The target was a zinc finger CGNR domain-containing protein from Actinomycetota.

Target sequence: MDFSHYSDQPVQIAVDLVNTLDAISSEEKLTSPEDVSDFIHGHDGDWCKPGWKADESDLEEVKLLRSRLRQVFDSADEKEAAEVINSILSDAVAVPRLSLHGEGPHLHFETEEDSPAKWLGAVTAMGLTVALIEGGYERFGRCNSSTCADVFVDTSRNRSRRHCSDTCTTRENVAAHRARQRKEV

Starting minibinder sequence: RRRRRRRLKREFRDFYKQFQRFMREFQRLRREGGSDEDVERLRREFIAFLRRFLKFLDEYFEEKDREKQ

Modelled complex:
Amino acid sequence: MDFSHYSDQPVQIAVDLVNTLDAISSEEKLTSPEDVSDFIHGHDGDWCKPGWKADESDLEEVKLLRSRLRQVFDSADEKEAAEVINSILSDAVAVPRLSLHGEGPHLHFETEEDSPAKWLGAVTAMGLTVALIEGGYERFGRCNSSTCADVFVDTSRNRSRRHCSDTCTTRENVAAHRARQRKEV
Amino acid sequence: RRRRRRRLKREFRDFYKQFQRFMREFQRLRREGGSDEDVERLRREFIAFLRRFLKFLDEYFEEKDREKQ
Repeated sequence: MDFSHYSDQPVQIAVDLVNTLDAISSEEKLTSPEDVSDFIHGHDGDWCKPGWKADESDLEEVKLLRSRLRQVFDSADEKEAAEVINSILSDAVAVPRLSLHGEGPHLHFETEEDSPAKWLGAVTAMGLTVALIEGGYERFGRCNSSTCADVFVDTSRNRSRRHCSDTCTTRENVAAHRARQRKEV
Repeated sequence: RRRRRRRLKREFRDFYKQFQRFMREFQRLRREGGSDEDVERLRREFIAFLRRFLKFLDEYFEEKDREKQ
């Protein structure tokens, strides 16, 4: 398979998820459980339960995943990035165990393992792993504008293609002057 | 310069092919519908795959660090 047929969907899901929060302006695009459902459905990401709808717990979990995925891009080097990715994968495959919620251990059962955040975590972390191993950490980038903190992974052969249109739209709302500098991100 | 990463990248490629197959099968079940048993079986196989992949990643990055010595 050549790379033009190589699905970037897991990588794109990760990038799109991170960029739902503008880290500079604090503009939040995931404001309700319905926004999470729309995000996942728009990326064909309802792997564990077709037609399910997110709830408030799902919203909180997905927001936590988003911040952990951002840590991959904010890592000092490849080793740190890989450790963050491994932690996300570990959480996605964790079986229920004794859980200490304040007082004593109690058991959780499997029905909570199909949360949107766990499946998103597995898919996005796999995508970033693929990008890390195939392209190296130098392809993981943050926008070079003082008014935009959107992330991207450069999967292009010659590094001329960078990001989705949503990423560009967010940058236009925050940093319209970026166009005169033009970064092949 | 010779990198042992090429050998590990070949093993990674096999994991990636398996991952692509899982993603396509999930998409197929979404479009065509599947029984709850089919979905649960695919989920269990995917989790087992992810566990094997985590072990590979540990080996991959440990070996990569050692090759820099």

All structures and binding outcomes here were predicted by computation, and none was measured in an assay.

The first round made V39F in the binder's second helix, and the predicted binding outcome against the starting design was a gain. Valine had only grazed target C48, whereas phenylalanine lay against target K49, which binder D36 now also touched. The larger ring probably reached this target loop more easily and could rest along the lysine's hydrocarbon stem. The variant became the incumbent.

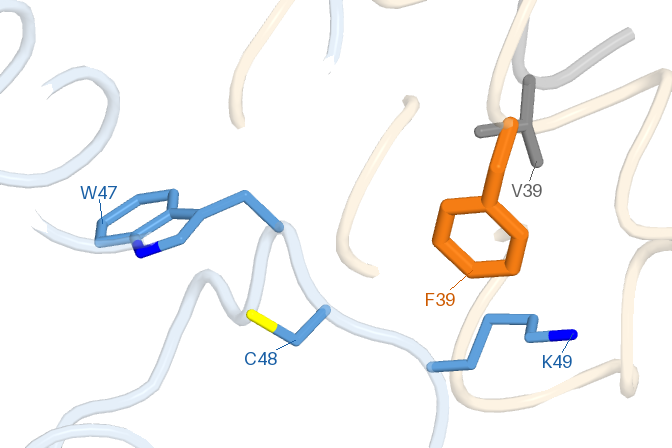
V39F beside target W47, C48 and K49, with the old side chain gray, the new one orange and target residues blue. These views use one predicted model apiece and draw its polar contacts as dashes; only those that persist from model to model count as bonds in the text.

In round two, the R30G variant, altered in the first helix, was predicted to lose affinity. Arginine had hydrogen-bonded to target H41 and formed a salt bridge with target D46, while glycine merely brushed D46 and P50. In this background, nothing appeared to make up for the missing polar contacts, and the incumbent stayed.

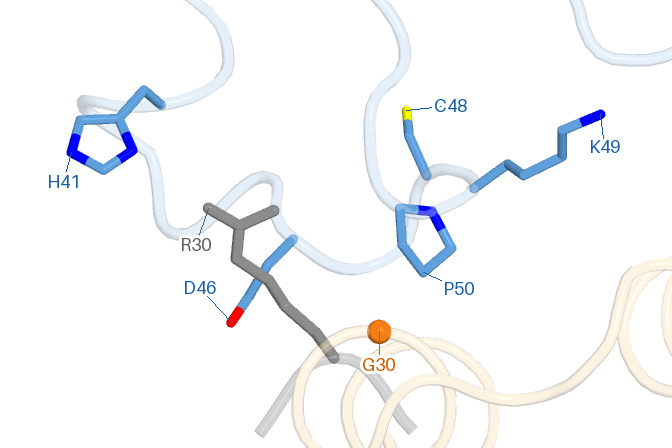
R30G near target H41, D46 and P50.

What R43T produced in round three was weaker predicted binding. From the second helix, arginine had hydrogen-bonded to the backbone of target W47 and leaned on target E113 and W119. Threonine hardly reached W119. Binder D58 and D65 gained polar contacts with target N86 and K79, but these apparently did not offset the shorter side chain and lost contacts at binder M23 and D36. The change was dropped.

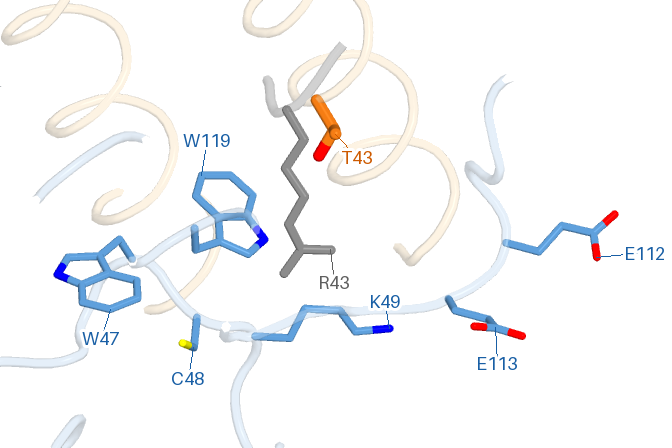
R43T near target W47, E113 and W119.

For round four, the calculations indicated that L50Q strongly disfavored complex formation. Leucine, midway along the second helix, had rested against target V93. The variant could not be placed on the target with confidence, so its contacts were unknown. A polar amide was plausibly a poor fit for this hydrophobic site, and leucine was retained.

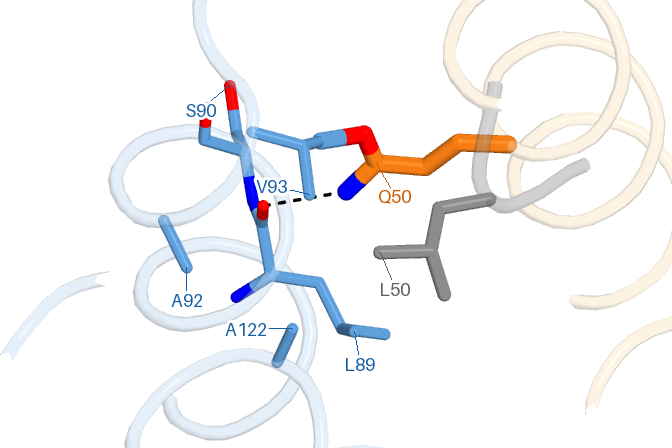
L50Q near target L89, V93 and A122.

Per the model, round five's R30I probably lowered affinity by a wide margin. Isoleucine touched target D46 and W47 but gave up arginine's salt bridge to D46 and hydrogen bond to H41, and binder D36 left target K49. A branched, nonpolar group may have sat badly beside the aspartate, though the contacts did not fully explain so large a loss. The incumbent stood.

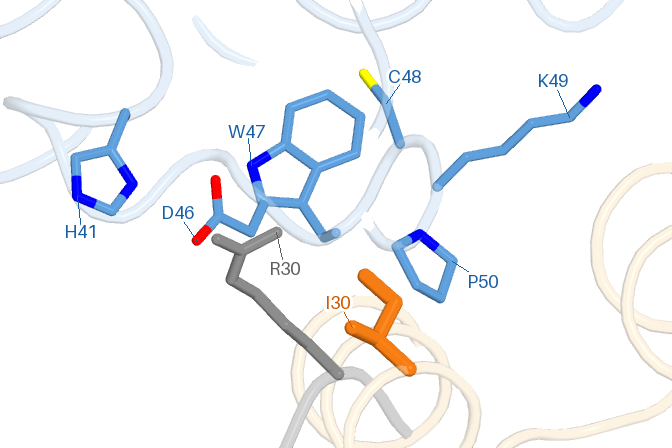
R30I near target H41, D46 and W47.

Round six introduced Y16K in the first helix, and the computed outcome against the incumbent was a gain. Tyrosine had contacted target Y6 and V130 and hydrogen-bonded to the backbone of target S7. Lysine kept only the V130 contact but added a salt bridge to target E134. Its nonpolar stem and charged tip seemed well matched to a valine with an acidic neighbor. Y16K joined V39F in the new incumbent.

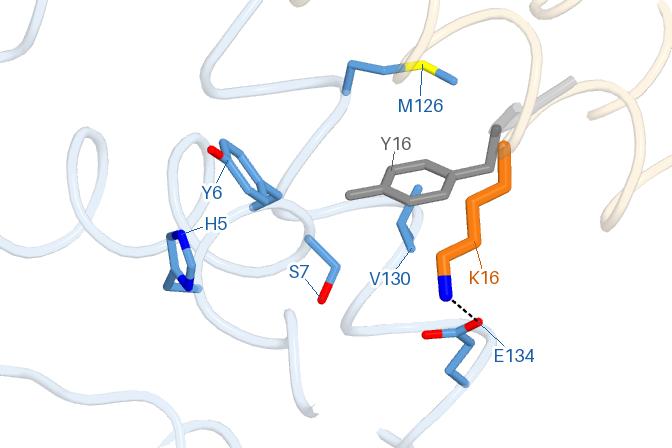
Y16K among target Y6, S7, V130 and E134.

The Q20E variant of round seven was expected to keep roughly the incumbent's affinity. Glutamine, in the first helix, had scarcely met target S7. Glutamate hydrogen-bonded to it, and binder F46 picked up target V123. The new bond may only have repaid the cost of drawing a charged group away from water. The change was not kept.

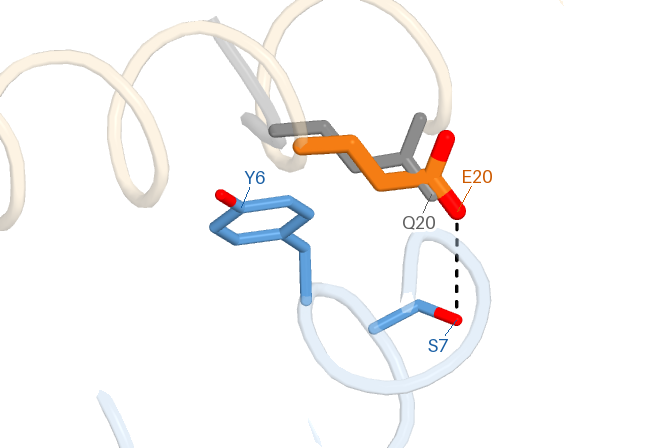
Q20E beside target Y6 and S7.

What R30H and I47E together produced in round eight was essentially unaltered predicted binding. Histidine touched target D46 and P50 but lacked arginine's hydrogen bonds and salt bridge. In the second helix, glutamate kept isoleucine's contact with target V93, lost target W119, and paired with target K118 while approaching the like-charged target E113. Gains and losses may have canceled, but the two changes could not be judged separately, and neither was adopted.

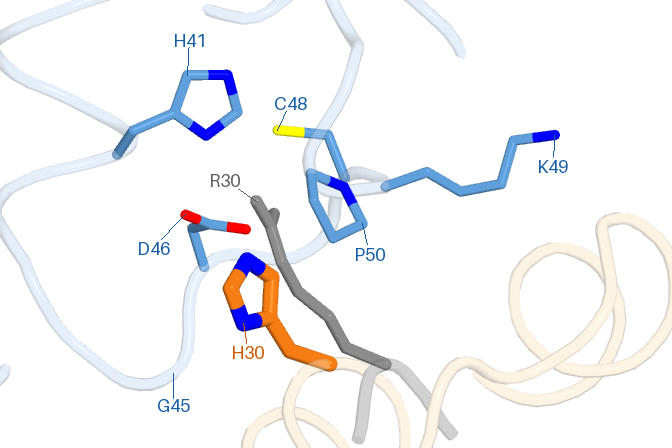
R30H near target H41, G45, D46 and P50.

In round nine, the calculations indicated that L54N, in the second helix, disfavored complex formation. Asparagine still touched target L89, as leucine had, and added a hydrogen bond to target S90. That bond was presumably worth less than a hydrophobic side chain against L89, so leucine remained.

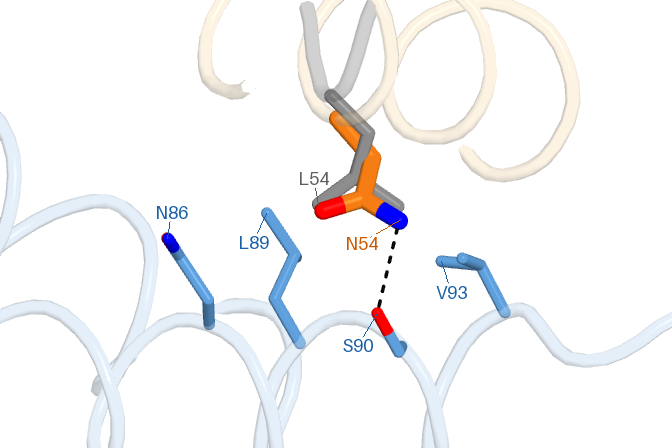
L54N near target N86, L89 and S90.

Per the model, round ten's I47Y and F61W, both in the second helix, probably boosted affinity. Isoleucine had contacted target V93 and W119. Tyrosine kept V93, traded W119 for target D114, K118 and A122, and hydrogen-bonded to D114. Phenylalanine had touched only target A82, while tryptophan also covered target E78, L132 and I133. Both larger rings appeared to fill available space, though neither could be credited alone. The pair entered the incumbent.

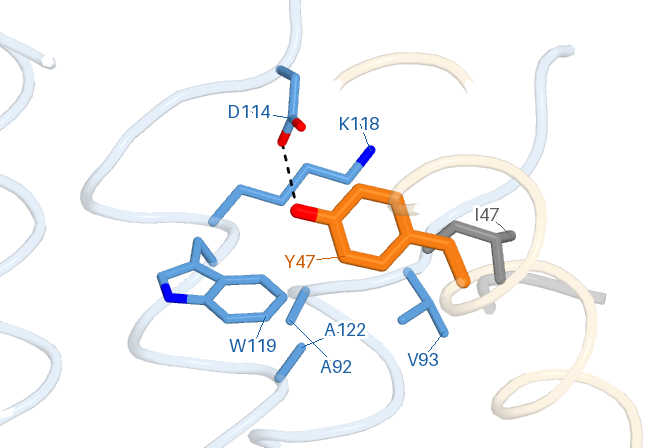
I47Y among target V93, D114, K118, W119 and A122.

Round eleven combined W61Y and K64R near the end of the second helix, and the predicted outcome against the incumbent was a wash. Tyrosine retained only target A82 from tryptophan's broad footprint, and arginine preserved lysine's salt bridge to target E78. This suggested that tryptophan's extra reach was dispensable, unless arginine compensated for it. Neither change was carried forward.

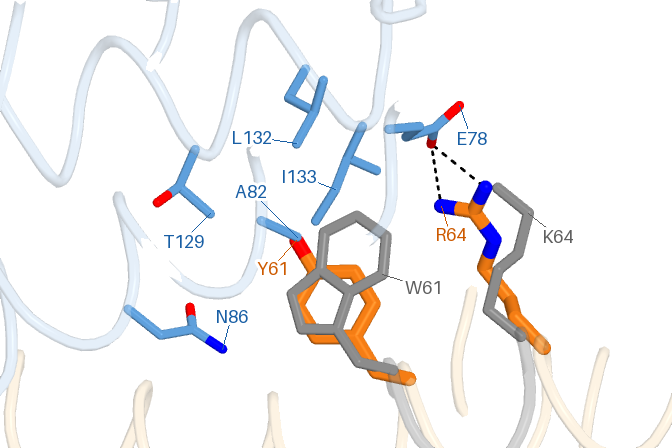
W61Y and K64R near target E78, A82, L132 and I133.

The F39L variant of round twelve was predicted to bind about as well as the incumbent. Phenylalanine had lain across target C48, K49 and P50, whereas leucine only skimmed that loop. Target W47 lost its contacts with binder M23 and F26 but gained a backbone hydrogen bond from binder R43. This rearrangement may have absorbed the loss of the ring. Phenylalanine stayed.

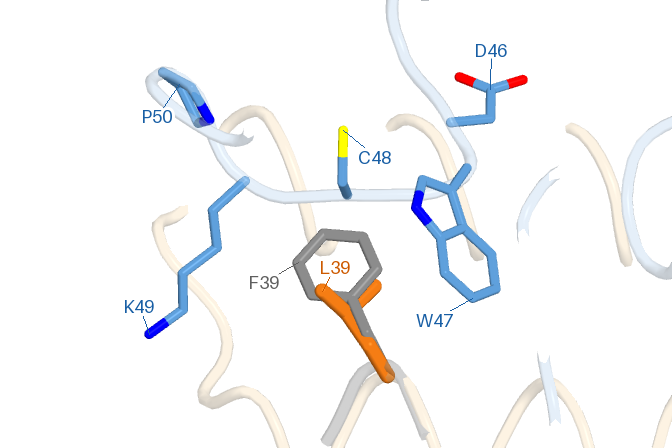
F39L beside the target loop from D46 to P50.

What F19K produced in round thirteen was little difference in modeled binding. Phenylalanine, in the first helix, had contacted target P10 and M126. Lysine kept M126 and exchanged P10 for a salt bridge to target D8, plausibly an even trade of nonpolar contact for charge pairing. The incumbent was unchanged.

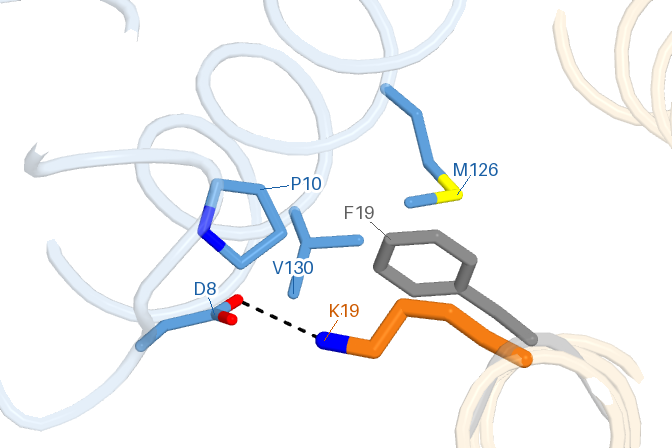
F19K near target D8, P10 and M126.

For round fourteen, the calculations indicated that R30G with R43L was roughly neutral toward complex formation. Glycine replaced R30's hydrogen bonds to the target G45 and C48 backbone with a backbone-to-backbone bond to target D46. Leucine lost R43's salt bridge to target D114 but also removed a positive charge near target K49. That relief, with new contacts from binder M23 and L29, may have balanced the losses. The pair was set aside, but the earlier penalties at these positions now looked dependent on context.

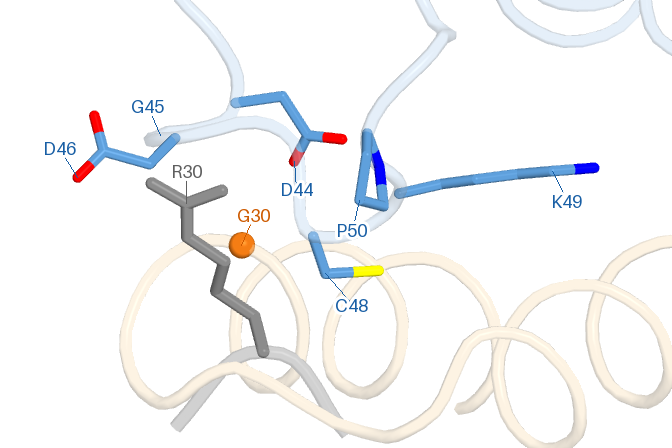
R30G near target G45, D46, C48 and P50.

Per the model, round fifteen's D65E probably did little to affinity. At the far end of the second helix, glutamate still touched target K79 but lost aspartate's salt bridge to it, and binder Y47 parted from target D114. Neither polar link seemed decisive, and aspartate was retained.

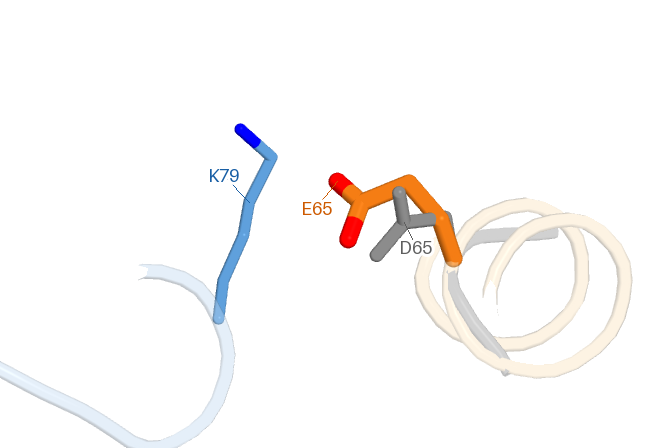
D65E beside target K79.

Round sixteen tried Q20E on the updated incumbent, and the computed outcome was a wash. Glutamine had now been resting against target Y6, while glutamate made only glancing contact with target S7. The hydrogen bond from round seven did not recur, suggesting that it was marginal. Glutamine stayed.

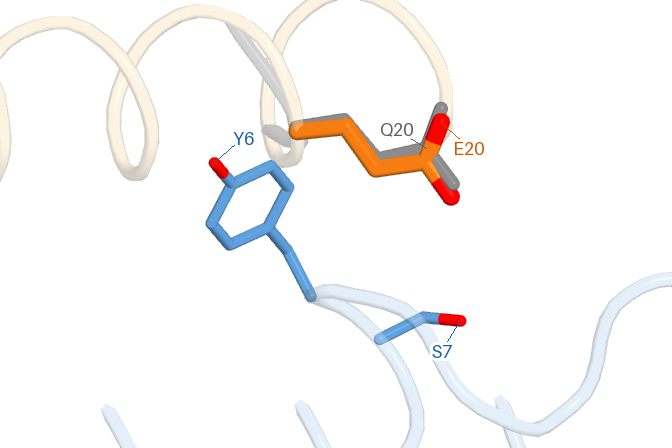
Q20E near target Y6 and S7.

In round seventeen, the variant with R30Q and D65E was expected to keep about the incumbent's affinity. Glutamine preserved arginine's hydrogen bond to the target G45 backbone and its contact with D46, but lost C48 and P50. Glutamate again touched target K79 without a salt bridge. A neutral hydrogen-bond donor thus seemed adequate at binder position 30 here. Neither change was kept.

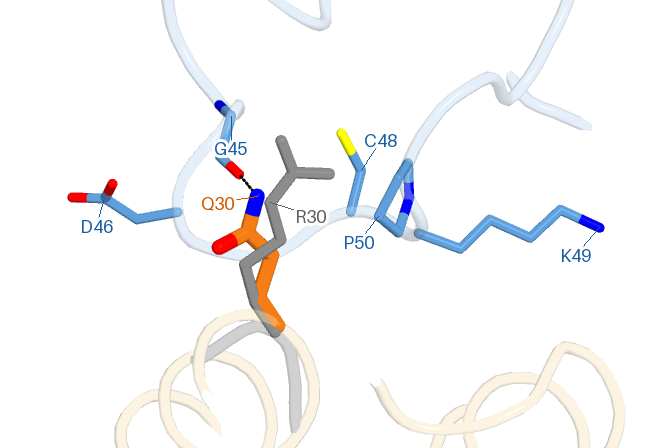
R30Q near target G45, D46, C48 and P50.

The best design overall was the round-ten incumbent, carrying Y16K, V39F, I47Y and F61W. It was predicted to bind far better than the starting design, with a confidently modeled interface.

Final sequence: RRRRRRRLKREFRDFKKQFQRFMREFQRLRREGGSDEDFERLRREFYAFLRRFLKFLDEYWEEKDREKQ

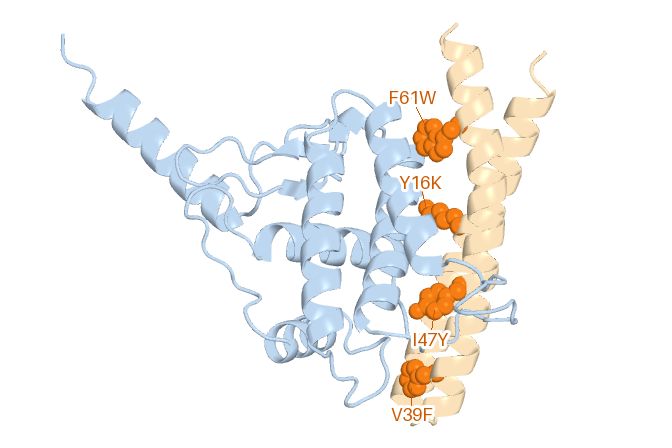
The final complex, with the target pale blue, the binder pale orange and the side chains that differ from the start as orange spheres.

The predictions favored a hydrophobic center, with binder L50 and L54 covering the patch around target L89 and V93. Polar replacements were disfavored at both, most severely at position 50. Binder F12, M23, F26, F46, F53, L57 and Y60 extended the nonpolar surface over target W47, W119, M126, T129, V130 and I133, but were never varied.

Around that center, the predictions favored lysine at binder position 16, bridging target V130 and E134, and a hydrophobic residue larger than valine at 39, beside the target's C48 to P50 loop. Tyrosine at 47 and tryptophan at 61 were favored as a pair, though tyrosine at 61 also served alongside R64.

Arginine was the safest choice at binder positions 30 and 43. Isoleucine at 30 and threonine at 43 were the replacements to avoid, and glycine at 30 was tolerated only in a later background with R43L. Binder positions 19, 20, 64 and 65 accepted the changes tried without predicted benefit. Across the rounds, a new hydrogen bond or salt bridge did not by itself signal better predicted binding, and the predictions favored keeping the central hydrophobic contacts intact.